# Antibody Fv substitutions at the interface with a Toprim domain-containing protein

A loop glutamate, ringed by heavy-chain arginines in the starting model, marks the binding site on the target, a Toprim domain-containing protein from Bacillales. All structures and binding effects described here are computed, not measured.

Target sequence: MEFRRVLIVEGASDRQRLQKVLAEQVEIICTNGTVSPYRIEEMLMPYEDCELFVFFDADESGEKIRTLFKRAYPEAIHLYTERVYKQVETTPYRVLASILLAENFEIHPEFLL

Starting antibody Fv: VH: QVQLQESGPGLVKPSETLSLTCTVSGFTVGRARLHWVRQAPGKGLEWLGVIGRRGRTNYNTPFTSRLTISVDTSKNQFSLKLSSVTAADTAVYYCARRRLTYIYHWGQGTLVTVSS VL: EIVLTQSPDFQSVTPKEKVTITCRASQSVWYLLHWYQQKPDQSPKLLIKHIKTLESGIPSRFSGSGSGTDFTLTINSLEAEDAATYYCQQSVGGTWTFGQGTKLEIK

Predicted starting complex, target first:
Amino acid sequence: MEFRRVLIVEGASDRQRLQKVLAEQVEIICTNGTVSPYRIEEMLMPYEDCELFVFFDADESGEKIRTLFKRAYPEAIHLYTERVYKQVETTPYRVLASILLAENFEIHPEFLL
Amino acid sequence: QVQLQESGPGLVKPSETLSLTCTVSGFTVGRARLHWVRQAPGKGLEWLGVIGRRGRTNYNTPFTSRLTISVDTSKNQFSLKLSSVTAADTAVYYCARRRLTYIYHWGQGTLVTVSS
Amino acid sequence: EIVLTQSPDFQSVTPKEKVTITCRASQSVWYLLHWYQQKPDQSPKLLIKHIKTLESGIPSRFSGSGSGTDFTLTINSLEAEDAATYYCQQSVGGTWTFGQGTKLEIK
Repeated sequence: MEFRRVLIVEGASDRQRLQKVLAEQVEIICTNGTVSPYRIEEMLMPYEDCELFVFFDADESGEKIRTLFKRAYPEAIHLYTERVYKQVETTPYRVLASILLAENFEIHPEFLL
Repeated sequence: QVQLQESGPGLVKPSETLSLTCTVSGFTVGRARLHWVRQAPGKGLEWLGVIGRRGRTNYNTPFTSRLTISVDTSKNQFSLKLSSVTAADTAVYYCARRRLTYIYHWGQGTLVTVSS
Repeated sequence: EIVLTQSPDFQSVTPKEKVTITCRASQSVWYLLHWYQQKPDQSPKLLIKHIKTLESGIPSRFSGSGSGTDFTLTINSLEAEDAATYYCQQSVGGTWTFGQGTKLEIK
């Protein structure tokens, strides 16, 4: 059984925060600060047929990684937090829930209104 | 094992629509990204376009008005339609499956001749 | 559109010689440059991915190099089975292109 969708984030704290909101099993891959295209290709090989969702911080580091995905993986879906929150890990749970729900991820009811 | 096989009429009249099918095995359509590439006799490879997840397509600019790439998940098939053909569309047509950023699996190719 | 121009278009070569094929891009293709081999009456086959990474099963006499806009495919001791047409291909963004091809024939 293969995952249909995969989320790609910068670090483990981002993954943990998204996992708290998600009500489904979703594979979440951390880049761990790398912008190495070869390392990213290696990480993505098991998920070549998956729908890619990228959710990086609203900062310079996040934009560098997004540029790689826009060039190499143009069908990837980009999720954005707002500049006021800056990072995925510091984005309020309700905001993360709203962003994920817009792409039809299942969300724990306590984060919905 | 991944396999791709093109099929369709070998002869198409000018101004008509060229219609091809790519039958695949070893993977499920609907998630895969499949490319169509053609090669005129004695010439090089020409990228036509790609269809990806949820049926999203991207076509090479010269073909945007004539090309339709589609998927039929019930038949595990991809299709190509090229309208208003001329002799310049005579070529071997390949379907090919992308592996991330490059093509790894190619079909056998099928020759389509556009002639009266 | 990113244009890939290969040189030479055609080369007649002697076995065991070193062969160099170039591919020049009209704008930077980053690392997203790949090489394919097509033998007569066959489908193309992936040879080298990402400039220099040999695909599994490809002999070590093949190598790739370059960066940005200028790329090279090298065959370090040509064998008769290497008679084929070679294509570079870029995969930047949503629109892909191939070079026009370089045909190698054995003398």

Binder residues are labelled heavy or light, and numbering runs sequentially along each chain. Each design makes one substitution in the working design, the best variant up to that point.

## Valine in place of light Lys52

Light Lys52 in CDR-L2 only grazes target Tyr38. With valine in its place, predicted affinity is essentially unaltered, and the working design keeps lysine. Valine makes the same glancing contact, which suggests that neither side chain contributes much.

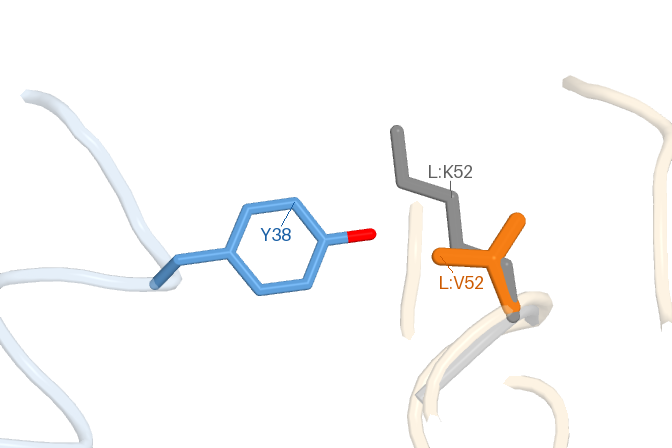
Valine (orange) in place of light Lys52 (gray), with target Tyr38 (blue). The close-ups each come from a single predicted structure, whose polar contacts are dashed; some don't hold up in repeat predictions, and the text doesn't count them.

## Tyrosine in place of heavy Arg98

Heavy Arg98 in CDR-H3 forms a salt bridge with target Glu75. Tyrosine in its place is a large downgrade to predicted binding, and arginine stays. The tyrosine lies against Glu75 and hydrogen-bonds to it, but a neutral group probably cannot replace the charge pair. Heavy Arg31 also loses its packing against target Arg4 and Asp49, as does heavy Leu100 against target Met45.

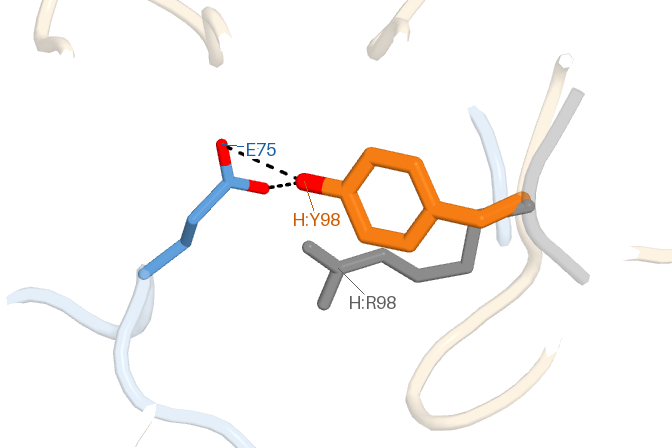
Tyrosine in place of heavy Arg98, with target Glu75.

## Asparagine in place of heavy Arg97

Heavy Arg97 in CDR-H3 makes salt bridges to target Glu48 and Asp49. Relative to the working design, asparagine here weakens the modelled association and is not kept. It has no stable target contact, probably being too short to reach the acidic pair. A new salt bridge from heavy Arg31 to Asp49 apparently fails to compensate.

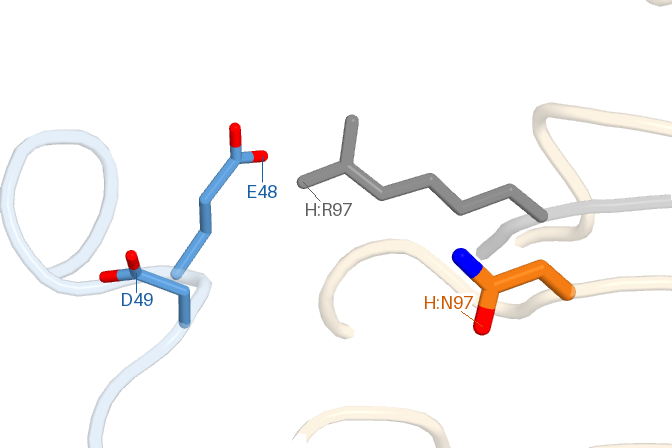
Asparagine in place of heavy Arg97, with target Glu48 and Asp49.

## Isoleucine in place of heavy Leu100

Heavy Leu100 in CDR-H3 nestles among target Glu41, Leu44, Met45, Glu48 and Tyr73. Isoleucine in its place is predicted to harm binding, so leucine remains. The isomer keeps the other partners but loses Met45, and heavy Thr101 comes away from Tyr73. Both side chains are hydrophobic, so the likely cause is shape: isoleucine branches closer to the backbone.

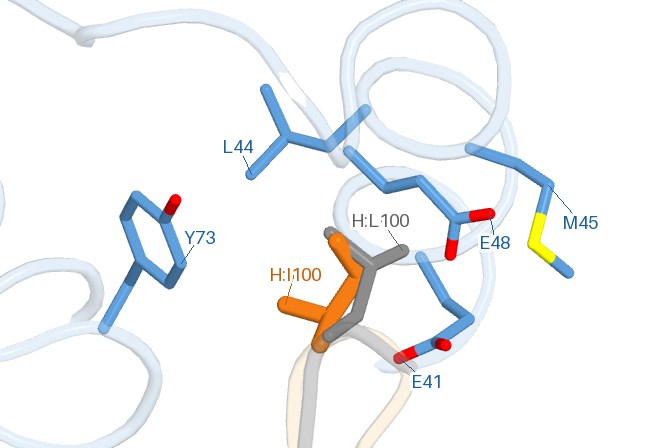
Isoleucine in place of heavy Leu100, with target Glu41, Leu44, Met45, Glu48 and Tyr73.

## Arginine in place of light Trp30

Light Trp30 in CDR-L1 rests against target Thr67, Leu68 and Arg71. Arginine here is expected to make the Fv a much looser binder and is not adopted. The variant has no reliable modelled pose, so its contacts are unknown. Removing a broad aromatic surface and placing positive charge near Arg71 are both plausible costs.

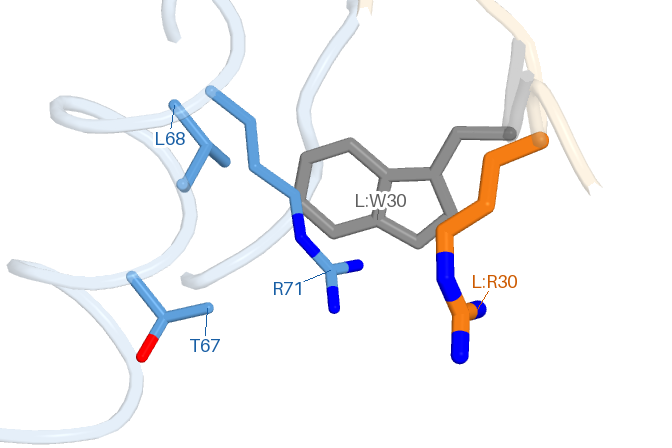
Arginine in place of light Trp30, laid onto the working design's pose, with target Thr67, Leu68 and Arg71.

## Glutamate in place of light Val92

Light Val92 in CDR-L3 brushes target Arg71. When glutamate takes its place, predicted binding weakens sharply, and valine is retained. An acid near Arg71 might seem complementary, but the variant cannot be placed on the target with confidence. The slight original contact does not explain so large a loss.

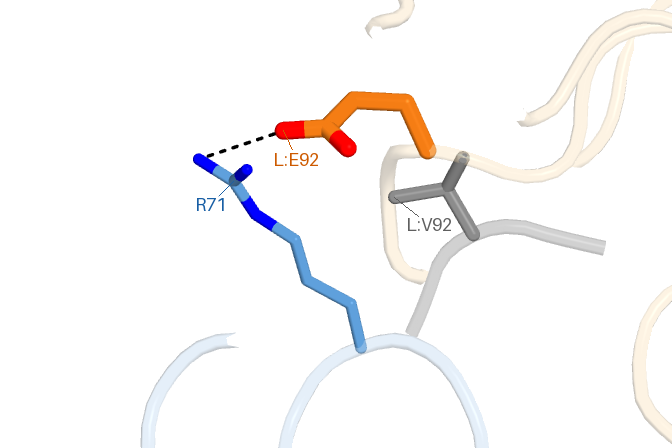
Glutamate in place of light Val92, with target Arg71.

## Tryptophan in place of light Tyr31

Light Tyr31 in CDR-L1 sits against target Pro37. With tryptophan in its place, predicted affinity is improved, and this variant becomes the working design. Tryptophan keeps Pro37 and also reaches target Leu68 and Ala72. Its larger ring probably covers this nonpolar helical patch more fully, outweighing the contacts that heavy Arg31 loses with target Arg4 and Asp49. That shift also separates the two like-charged arginines, which may help.

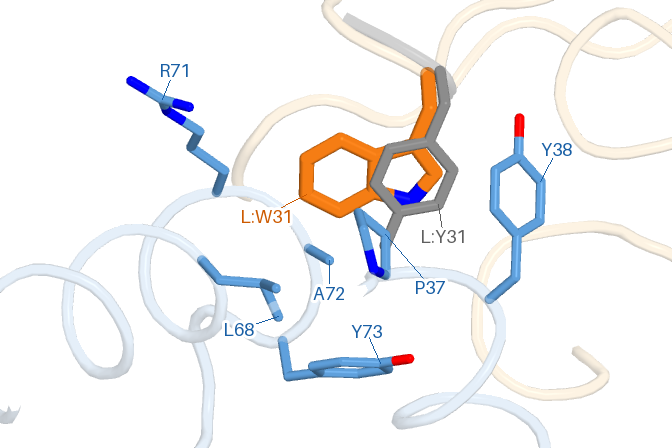
Tryptophan in place of light Tyr31, with target residues including Pro37, Leu68 and Ala72.

## Valine in place of heavy Arg54

Heavy Arg54 in CDR-H2 lies against target Phe3 and forms a salt bridge with target Glu51. Valine here is a downgrade to modelled binding and is set aside. It makes no lasting target contact, and heavy Arg53 also loses Phe3. The position appears to need arginine's reach, its charge or both.

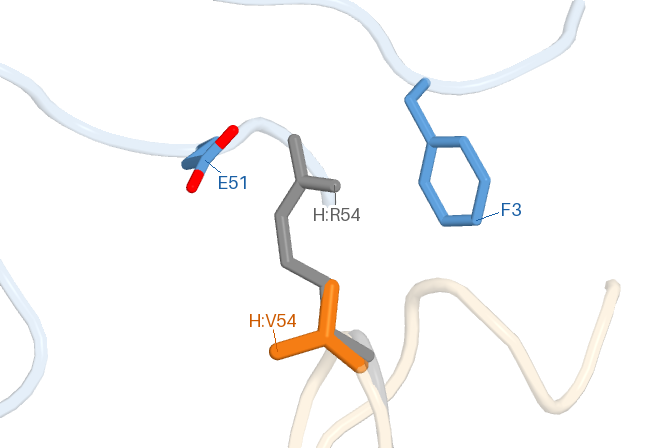
Valine in place of heavy Arg54, with target Phe3 and Glu51.

## Serine in place of heavy Ala32

Heavy Ala32 in CDR-H1 makes marginal contact with target Asp49. Serine in its place leaves the predicted association about level with the working design, which keeps alanine. The hydroxyl hydrogen-bonds to Asp49, but may gain little over the bonds both groups would otherwise make with water.

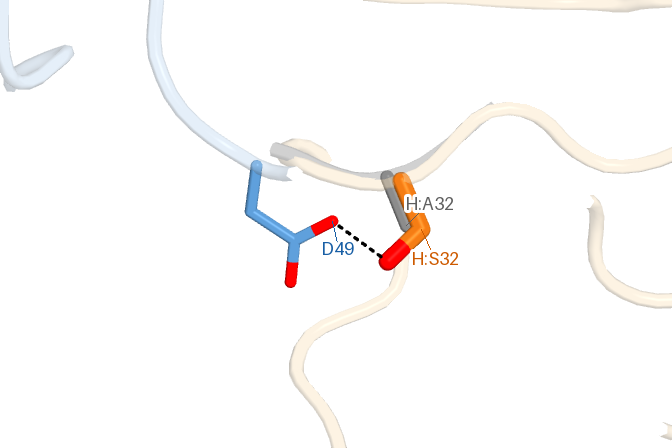
Serine in place of heavy Ala32, with target Asp49.

## Serine in place of light Gly93

Light Gly93 in CDR-L3 shares a backbone-to-backbone hydrogen bond with target Arg71. Serine here is harmful to computed binding and is not carried forward. The hydrogen bond survives, so the contacts leave the loss unexplained. The loop may favor a backbone conformation that glycine adopts most easily.

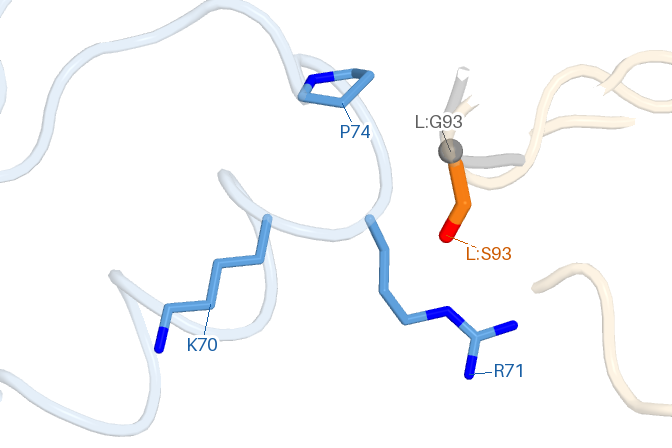
Serine in place of light Gly93, with target Lys70, Arg71 and Pro74.

## Tryptophan in place of light Gly93

This design puts tryptophan in place of light Gly93, the backbone partner of target Arg71. The Fv is predicted to be a looser binder, and glycine stays. Tryptophan preserves the hydrogen bond and adds packing against target Lys70 and Arg71, while heavy Arg54 loses target Phe3 and heavy Thr73 loses target Met1. With small and large replacements both unfavorable, glycine's backbone freedom is a plausible common factor.

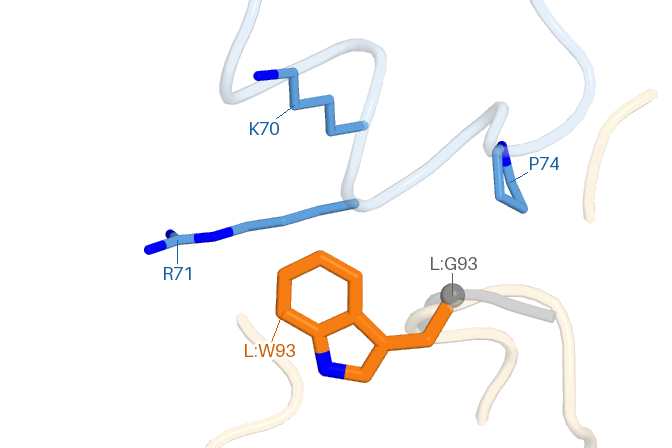
Tryptophan in place of light Gly93, with target Lys70, Arg71 and Pro74.

## Serine in place of heavy Gly30

Heavy Gly30 in CDR-H1 skims target Met1 and Phe3. When serine replaces it, the hold on the target is expected to weaken, so the working design is unchanged. Serine makes the same faint contacts, which offer no explanation. A conformational preference for glycine is again possible.

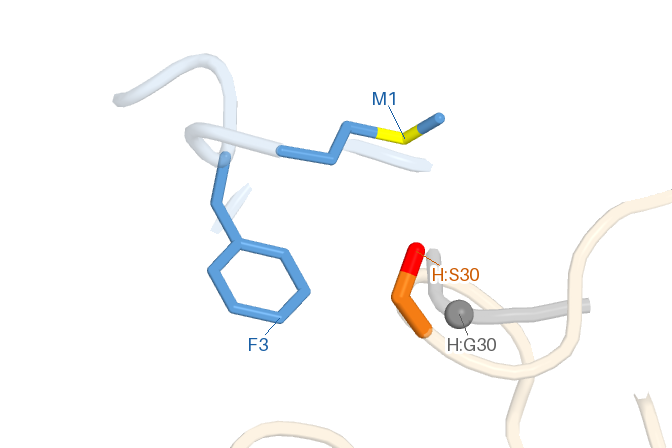
Serine in place of heavy Gly30, with target Met1 and Phe3.

## Asparagine in place of heavy Arg31

In the working design, heavy Arg31 in CDR-H1 hydrogen-bonds to the backbone of target Glu2. With asparagine in its place, predicted affinity is about the same, and arginine is retained. Asparagine instead lies against target Phe3 and Asp49 and bonds to the Asp49 backbone, while heavy Thr73 loses target Met1. The exchange appears roughly even.

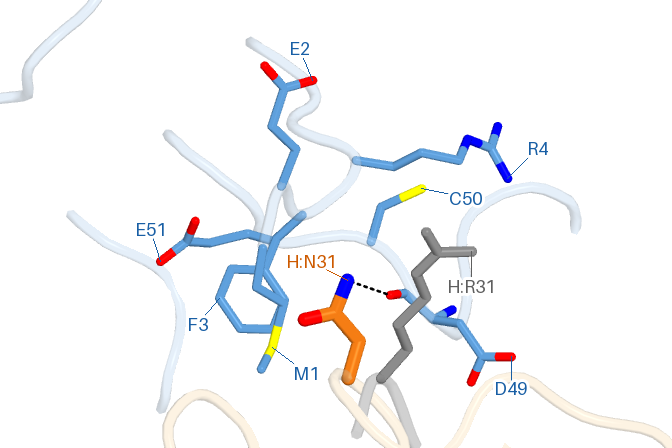
Asparagine in place of heavy Arg31, with target residues including Glu2, Phe3 and Asp49.

## Valine in place of heavy Gly52

Heavy Gly52 in CDR-H2 has no consistent contact with the target. Valine in its place is an upgrade to predicted binding and joins the working design. It packs against target Glu75, probably filling space that glycine leaves empty. New packing of heavy Thr28 on target Met1 and heavy Thr101 on target Glu41 may also contribute.

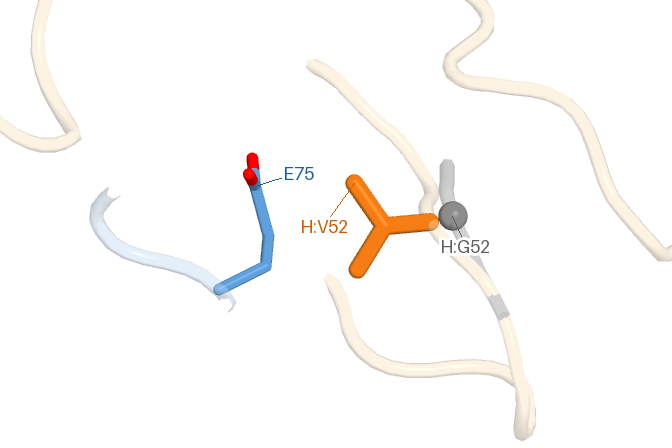
Valine in place of heavy Gly52, with target Glu75.

## Glycine in place of heavy Ala32

Heavy Ala32 still only just reaches target Asp49. Relative to the working design, glycine here does not appreciably alter the modelled association, and alanine stays. Glycine's contact with Asp49 is equally slight, suggesting that the methyl group adds little.

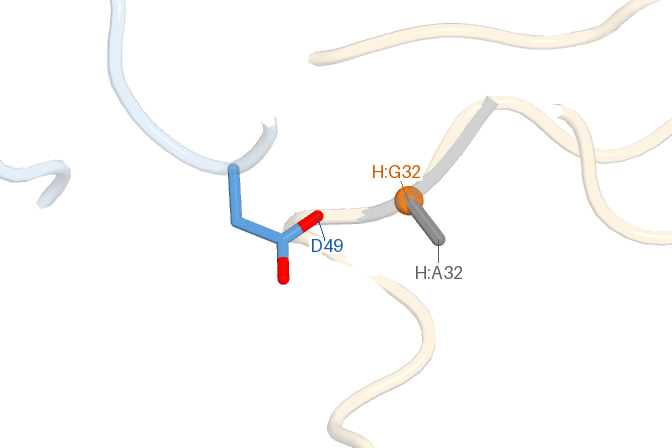
Glycine in place of heavy Ala32, with target Asp49.

## Asparagine in place of heavy Arg33

Heavy Arg33 in CDR-H1 hydrogen-bonds to the backbone of target Glu48 and forms a salt bridge with target Glu75. Asparagine in its place is largely inconsequential for predicted binding and is not adopted. It gives up both interactions and merely grazes Glu75. Heavy Arg98 still pairs with that glutamate, which may make this salt bridge dispensable.

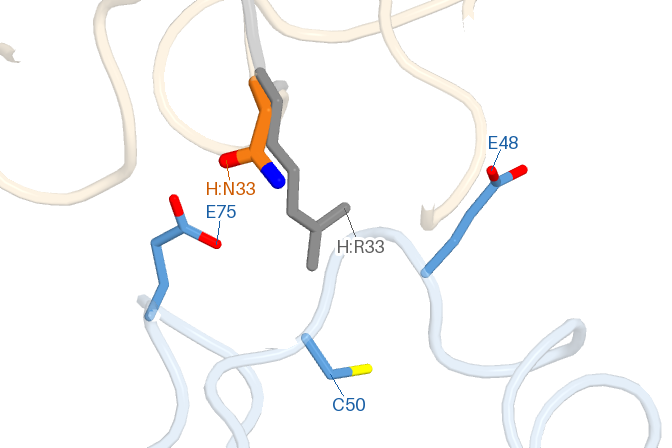
Asparagine in place of heavy Arg33, with target Glu48, Cys50 and Glu75.

## Proline in place of heavy Arg53

Heavy Arg53 in CDR-H2 leans on target Phe3 and Glu51. Proline here is predicted to make the Fv a tighter binder and is carried forward. Proline keeps only the Phe3 contact, while heavy Arg31 regains packing against target Arg4. The contacts alone do not clearly explain the gain; the ring may stiffen the loop in a suitable shape while offering Phe3 a compact nonpolar surface.

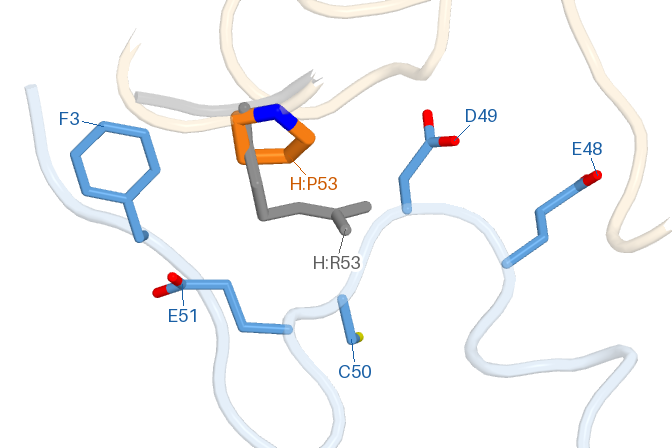
Proline in place of heavy Arg53, with target residues including Phe3 and Glu51.

## Arginine in place of heavy Ala32

This design puts arginine in place of heavy Ala32, which lightly touches target Asp49. With this substitution, binding is expected to weaken, and alanine remains. The arginine packs against Asp49 and forms a salt bridge with it, but heavy Arg97 loses its own bridge to that residue. Unlike serine or glycine, the long cation probably competes with an existing partner.

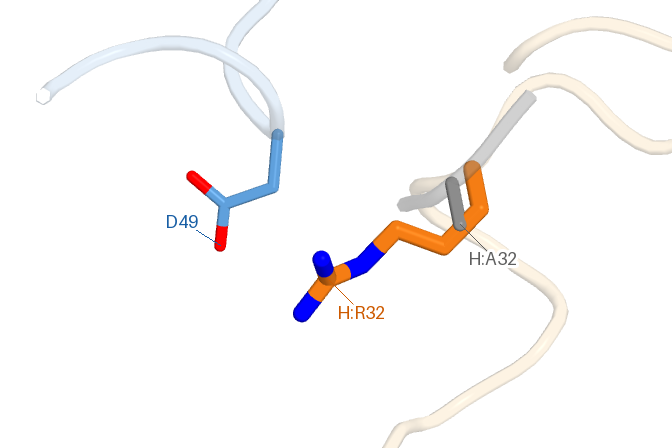
Arginine in place of heavy Ala32, with target Asp49.

## The resulting design

The best design overall combines tryptophan in place of light Tyr31, valine in place of heavy Gly52 and proline in place of heavy Arg53. Its predicted binding is far better than that of the starting Fv, and its interface is modelled with confidence.

Final sequence: VH: QVQLQESGPGLVKPSETLSLTCTVSGFTVGRARLHWVRQAPGKGLEWLGVIVPRGRTNYNTPFTSRLTISVDTSKNQFSLKLSSVTAADTAVYYCARRRLTYIYHWGQGTLVTVSS VL: EIVLTQSPDFQSVTPKEKVTITCRASQSVWWLLHWYQQKPDQSPKLLIKHIKTLESGIPSRFSGSGSGTDFTLTINSLEAEDAATYYCQQSVGGTWTFGQGTKLEIK

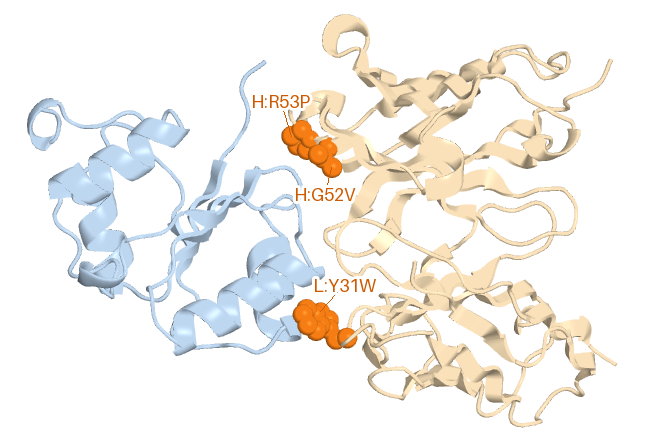
The final complex, with the target in pale blue, the binder in pale orange and side chains that differ from the start as orange spheres.

## What the target wants from a binder

The predictions favor long, positive side chains facing the target's acidic residues: heavy Arg98 at Glu75, heavy Arg97 at Glu48 and Asp49, and heavy Arg54 at Glu51. Not every arginine matters equally, since heavy Arg31 and Arg33 each tolerate asparagine.

On the target's helices, the models favor well-fitted hydrophobic groups. Heavy Leu100 suits the surface around Leu44, Met45 and Tyr73, while light Trp30 and Trp31 together cover Pro37, Leu68, Arg71 and Ala72. Compact nonpolar residues suit CDR-H2, with heavy Val52 against target Glu75 and heavy Pro53 against target Phe3.

The predictions also favor glycine at heavy position 30 and light position 93, and a small residue at heavy position 32. They argue against arginine at light position 30, glutamate at light position 92, isoleucine at heavy position 100, and any added charge that displaces the salt bridge from heavy Arg97 to target Asp49.